Antibody variants against a Silvanigrellales macro domain-containing protein

How can an antibody cover oily side chains without stranding the polar groups beside them? That is the problem at this site on a macro domain-containing protein from Silvanigrellales, where leucines and aromatic rings lie among amides, acids and exposed backbone. All structures and outcomes here are computed, and none is measured in a laboratory.

The target sequence is: MLFQIVENIFDLYPEAVAHPVNSIGLSHDLLSKKIKRIWPDYYRDYARACLRKHLEPYRCYHYQINALFGTNHIMTMTIRNNWQEKLKQESMRETIQSFIQQCHEQKITTVAIPIIESVPQKWLESEIENEAKKYYHNTLNTVYLFNNC

The starting antibody variable domains are: VH: EVQLLESGGGLVQPGGSLRLSCAASGFTFSSVQFSWVRQAPGKGLEWVSSINKDGSQIYYADSVKGRFTISRDNSKNTLYLQMNSLRAEDTAVYYCARFGNPLNPGEDDRPVWGQGTTVTVSS VL: QAVLTQPASLSASPGASASLTCTLRSGISVGGKIIYWYQQKPGSPPQYLLRYYSDSIKQQGSGVPSRFSGSKDASANAGILLISGLQSEDEADYYCMILHDDALVFGGGTKLTVL

A model of the two together, with the target as the first chain:
Amino acid sequence: MLFQIVENIFDLYPEAVAHPVNSIGLSHDLLSKKIKRIWPDYYRDYARACLRKHLEPYRCYHYQINALFGTNHIMTMTIRNNWQEKLKQESMRETIQSFIQQCHEQKITTVAIPIIESVPQKWLESEIENEAKKYYHNTLNTVYLFNNC
Amino acid sequence: EVQLLESGGGLVQPGGSLRLSCAASGFTFSSVQFSWVRQAPGKGLEWVSSINKDGSQIYYADSVKGRFTISRDNSKNTLYLQMNSLRAEDTAVYYCARFGNPLNPGEDDRPVWGQGTTVTVSS
Amino acid sequence: QAVLTQPASLSASPGASASLTCTLRSGISVGGKIIYWYQQKPGSPPQYLLRYYSDSIKQQGSGVPSRFSGSKDASANAGILLISGLQSEDEADYYCMILHDDALVFGGGTKLTVL
């Protein structure tokens, strides 16, 4: 599996974009503001799900889009239960398991994941790769890591 | 073999209309976005219009807005360009082109051009 | 100011190398763009050569010889198409392209002459 750091990811139209969030409060960070501007229908539906308490913590939810030049998927990752929670390694592992399951179900080949300061890059790459190997016919072969603006 | 084949070009008077078609084969038509690009005699390439895979996002060059309409029929693997209110400056070879997702290494994401169809707008 | 600028013509000898530039307008950084390159011979449609973002994110067109390669010159804010070991059949028009503001943007093209 290939892992690469990329600048200006939103000018490159990635096939899938991960959106790390917490379960109980709307995310308004720089990444979430950019996602809301580019894909307002996604953010509206994410916000509705969040406010109705339909987002379980430590899971991945798939949203289908049909952007020009190939972005088709937003992967909502509930990496925290609430915005104040310190990110835990076991919670992140559980989220990655759900994320890889969604990538497999949607036959995603490439995904862009924002760099999360409290998550070591080498650990994340290892967890993604190990989880993907558990699936017969895994399609995920490339992960782009990006700095949020 | 991946192929794009344009048709519907011809000679038309100013103010007239013409519909171009682009038949696609050898790849999953419904999975990719398309563009029309034109080239006036002796000139460079000029982008005309683009359409995403389900037709929900469409963009036009300023020079053709309000006169040209891009569309697609995924059940027929065919891309269209309806050209109305034609002007002499619309005289060109019109190409359909697939550009795919630029970050995906797959075959269906490689750019492919059609052979072109000639539109001549003349009194 | 044009979004992409290419020199109108370039000449080089058989067996030499040609370096074709595609300069982006001030305010658009070459580092954030994928640069596409196309070759066009008289009476023919354009043909995809390659696209280049970085040495790790690039794609060669099907059947395009490895003597065609892409790069960037950040100090000149330009994409570069290098053609090494020039052959007479490389005589053609060459266009660069970027995706910008949900549009395709082409350079004006460079006519390469091999003498």

Numbering runs sequentially along each chain, not by an antibody convention. Antibody residues are marked heavy-chain or light-chain, and unmarked residues belong to the target. Each round edits the working design, the best so far, and is compared with it.

Round 1 changes light-chain G to N at position 32, where the glycine only grazes N8, D11 and L12. Computed binding goes up, and the edit is kept. The asparagine rests against N8 and hydrogen-bonds to it, so the gain plausibly comes from an amide reaching a partner that glycine cannot.

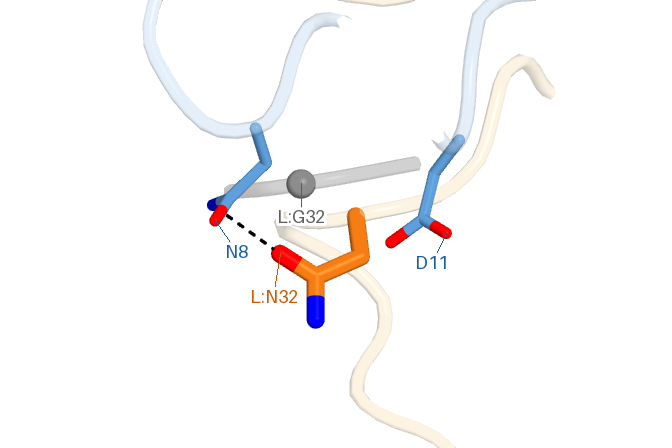
Light-chain G to N at position 32, with the old residue gray, the new one orange, and target N8 and D11 blue. Only one of the repeated predictions is pictured each time, with dashes for its possible hydrogen bonds; the text counts only contacts that most of the models share.

Round 2 changes light-chain I to Y at position 34. The isoleucine lies against L12, in a target helix. The variant comes out far behind in the prediction and is dropped. It has no reliable modelled placement, though one possibility is that the ring needs more room than this spot offers.

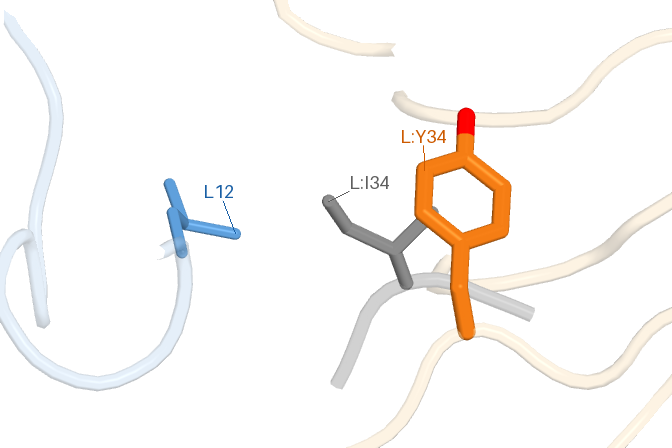
Light-chain I to Y at position 34, with target L12.

Round 3 pairs two light-chain edits, D to S at position 102 and A to D at position 103. The original aspartate brushes L68 and F69, and the alanine brushes F69. Computed binding goes down, so neither is kept. The bound arrangement is uncertain, and the loss cannot be assigned to either edit.

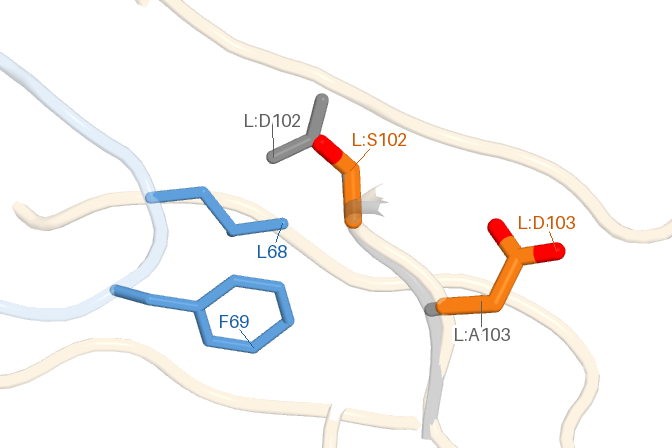
Light-chain D to S at position 102 and A to D at position 103, overlaid on the earlier pose beside target L68 and F69.

Round 4 changes heavy-chain N to Y at position 104, whose amide hydrogen-bonds to E15 and T110. Computed binding falls sharply, and the asparagine stays. No trustworthy pose emerges, but a bulky ring is probably a poor substitute for a compact amide among these polar groups.

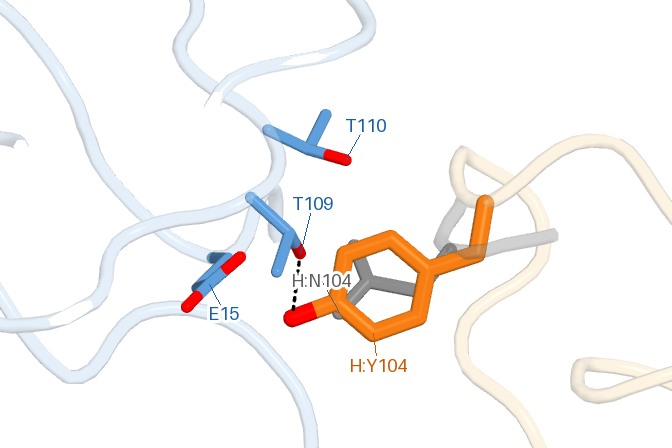
Heavy-chain N to Y at position 104, with target E15, T109 and T110.

Round 5 changes heavy-chain N to I at position 52. The asparagine touches N66 and L68 and hydrogen-bonds to the N66 backbone. The prediction puts this variant far behind, and it is set aside. Its contacts cannot be read with confidence, although an oily, branched side chain may sit badly against exposed backbone.

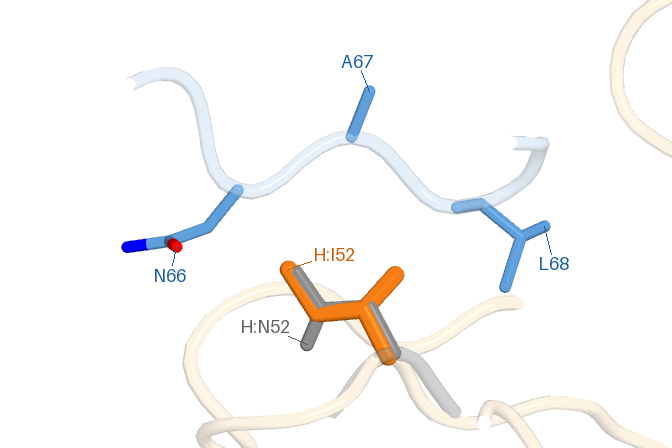
Heavy-chain N to I at position 52, overlaid on the earlier pose beside target N66, A67 and L68.

Round 6 changes heavy-chain L to A at position 103. The leucine nestles against L12, P14 and Y144, while its backbone hydrogen-bonds to Y144. Computed binding goes down steeply, so leucine remains. The variant has no dependable pose. Alanine's methyl group is presumably too short to cover this hydrophobic patch.

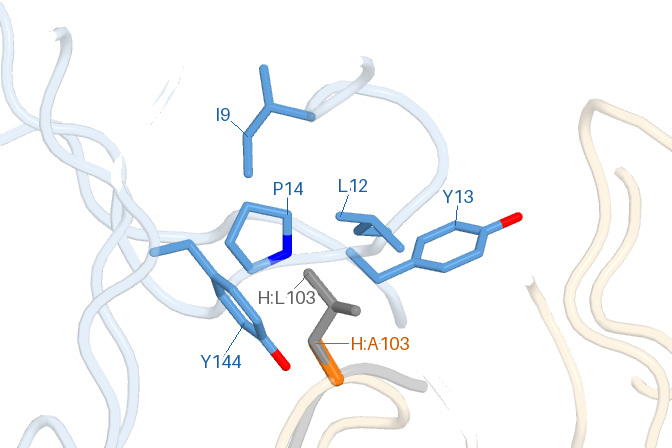
Heavy-chain L to A at position 103, with target L12, P14, Y144 and their neighbours.

Round 7 changes heavy-chain P to L at position 105, where the proline skims T110 and N141. The variant comes out ahead in the prediction and becomes the working design. The leucine makes no steady target contact. Elsewhere, heavy-chain Q33 meets F69 and heavy-chain P102 meets Y13, while heavy-chain N52 lets go of N66 and light-chain Y53 loses its bond to the E7 backbone. Removing proline's constraint may let the loop settle differently.

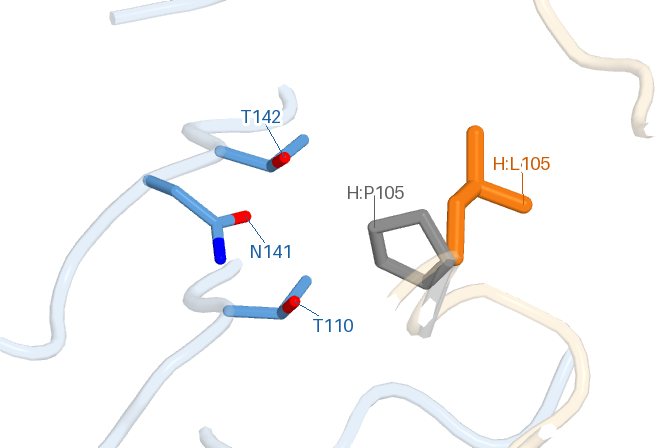
Heavy-chain P to L at position 105, with target T110, N141 and T142.

Round 8 changes heavy-chain L to Y at position 103, replacing the leucine that covers L12, P14 and Y144. It lands far behind in the prediction and is discarded. Tyrosine keeps the backbone bond to Y144 and touches L12 and Y13, but no longer packs against P14 or Y144. Taken with the alanine result, this suggests that the patch selects for size and shape.

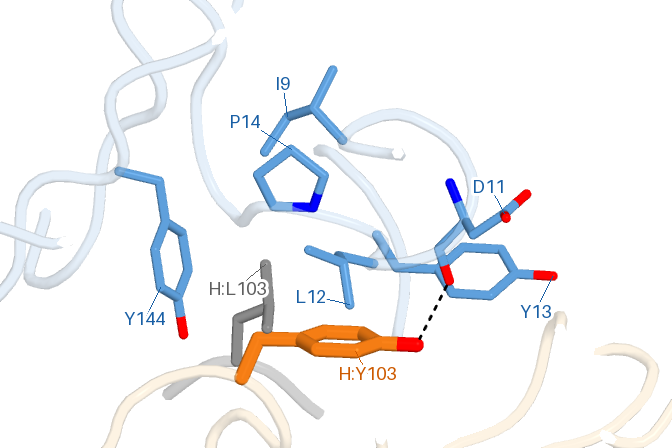
Heavy-chain L to Y at position 103, with target L12, Y13, P14, Y144 and their neighbours.

Round 9 combines heavy-chain D to N at position 54 with light-chain L to I at position 99. The aspartate touches and hydrogen-bonds to N66, and the leucine contacts Y13 and F69. Computed binding goes up, and both edits carry forward. The new asparagine only grazes N66 in this model, and the isoleucine keeps F69 alone. These sparser contacts do not explain the gain, and neither edit can be credited separately.

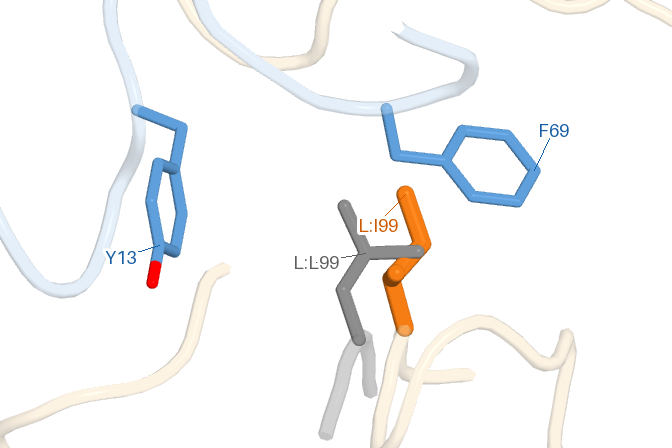
Light-chain L to I at position 99, with target Y13 and F69.

Round 10 changes heavy-chain V to F at position 32, where valine has no consistent contact with the target. The prediction places the variant ahead, so the edit joins the working design. Phenylalanine makes no lasting contact either, but neighbouring heavy-chain Q33 now touches F69 and hydrogen-bonds to its backbone, and heavy-chain K53 bonds to N72. The ring may help indirectly by positioning the antibody's loops.

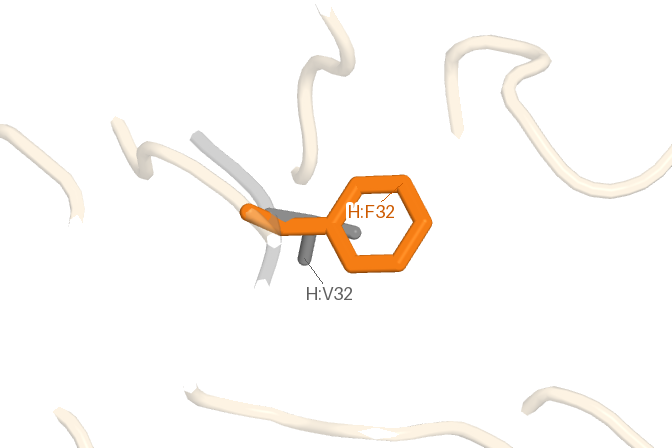
Heavy-chain V to F at position 32, with no target residue near enough to draw.

Round 11 repeats heavy-chain N to I at position 52 in the updated working design, where the asparagine bonds to the N66 backbone and touches L68. Computed binding goes down, and the edit is dropped. Isoleucine lies against N66 and L68 without that hydrogen bond, perhaps crowding the backbone or shielding it from water.

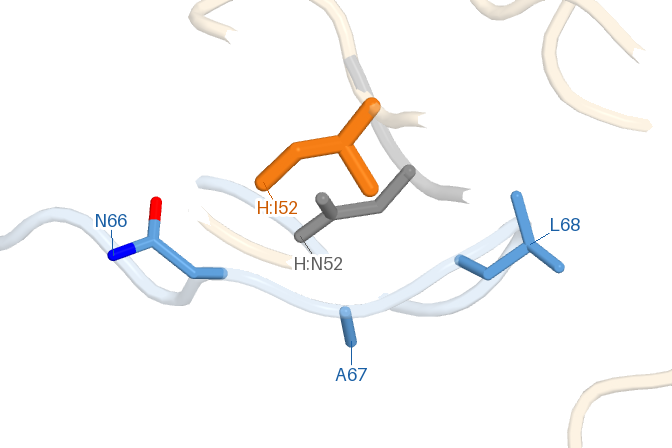
Heavy-chain N to I at position 52, with target N66, A67 and L68.

Round 12 changes heavy-chain N to S at position 52, starting from the same contacts with N66 and L68. The two designs come out about level in the prediction, and asparagine is retained. Serine touches L68 but also lacks the backbone bond. Isoleucine's penalty therefore seems to arise more from its bulk or oiliness than from the missing bond.

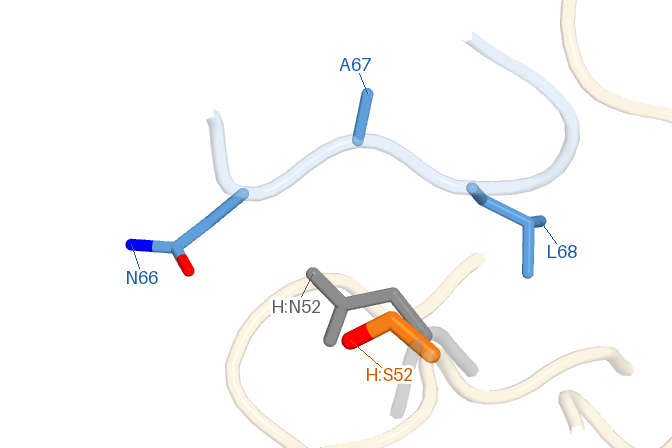
Heavy-chain N to S at position 52, with target N66, A67 and L68.

Round 13 combines heavy-chain N to D at position 101 with light-chain L to F at position 104. The asparagine touches E15 and hydrogen-bonds to N72 and the G70 backbone, while the leucine meets F69. The pair comes out behind in the prediction and is not kept. Phenylalanine still contacts F69, but aspartate puts a negative charge near E15. Repulsion is a reasonable suspect, although neither edit is tested alone.

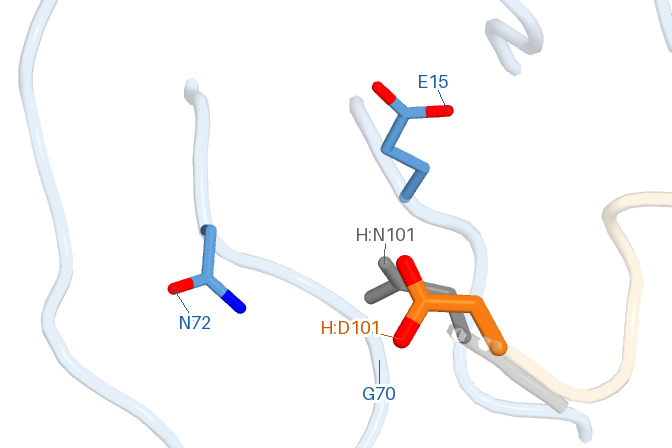
Heavy-chain N to D at position 101, with target E15, G70 and N72.

Round 14 changes heavy-chain N to K at position 104. Here the asparagine lies against E15 and hydrogen-bonds to E15, T109 and T110. Computed binding drops, leaving the working design unchanged. Lysine still touches E15 but makes none of those bonds. An opposite charge apparently cannot replace a well-placed amide.

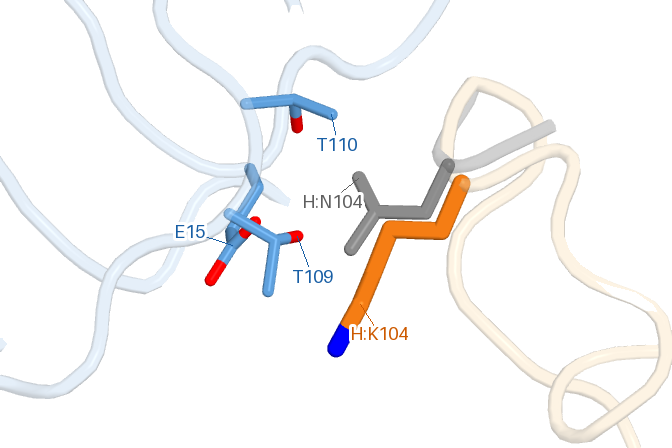
Heavy-chain N to K at position 104, with target E15, T109 and T110.

Round 15 changes light-chain L to I at position 104, where leucine rests on F69. The variant falls behind in the prediction, so leucine stays. Isoleucine also reaches F69, but the hydrogen bond from heavy-chain Q33 moves from the F69 backbone to that of L68. The different branching may nudge this target loop.

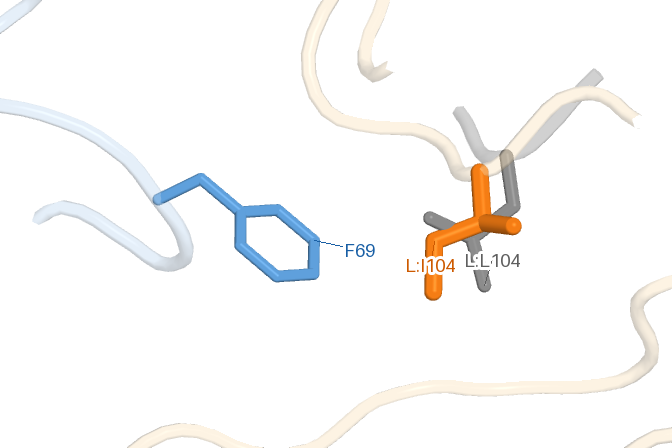
Light-chain L to I at position 104, with target F69.

The best design overall is the one from round 10, which comes out far ahead of the start in the prediction and has a confidently modelled interface. Its heavy-chain edits are V to F at position 32, D to N at position 54 and P to L at position 105. Its light-chain edits are G to N at position 32 and L to I at position 99.

Its sequences are: VH: EVQLLESGGGLVQPGGSLRLSCAASGFTFSSFQFSWVRQAPGKGLEWVSSINKNGSQIYYADSVKGRFTISRDNSKNTLYLQMNSLRAEDTAVYYCARFGNPLNLGEDDRPVWGQGTTVTVSS VL: QAVLTQPASLSASPGASASLTCTLRSGISVGNKIIYWYQQKPGSPPQYLLRYYSDSIKQQGSGVPSRFSGSKDASANAGILLISGLQSEDEADYYCMIIHDDALVFGGGTKLTVL

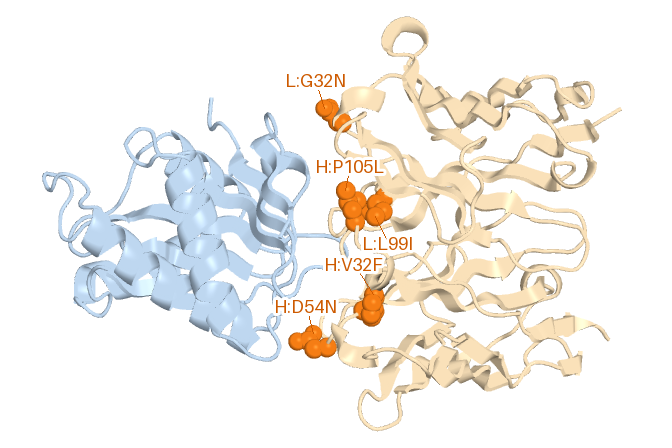
The whole final complex, with the target pale blue, the antibody pale orange and side chains that differ from the start as orange spheres.

Against this target, the predictions favor closely fitted hydrophobic side chains bordered by compact polar ones. Heavy-chain position 103 wants leucine over L12, P14 and Y144, with both alanine and tyrosine faring much worse. The loop bearing L68 and F69 is held by heavy-chain Q33, S50, Y59 and F99 and by light-chain I99 and L104, the last preferring leucine to isoleucine. Asparagine suits heavy-chain position 104 beside E15, T109 and T110, light-chain position 32 beside N8, and probably heavy-chain position 101. Heavy-chain position 52 accepts asparagine or serine. Heavy-chain F32 and L105 are also favored, apparently for indirect reasons.

The predictions argue against tyrosine at light-chain position 34, isoleucine at heavy-chain position 52, tyrosine or lysine at heavy-chain position 104 and, less certainly, a negative charge next to E15.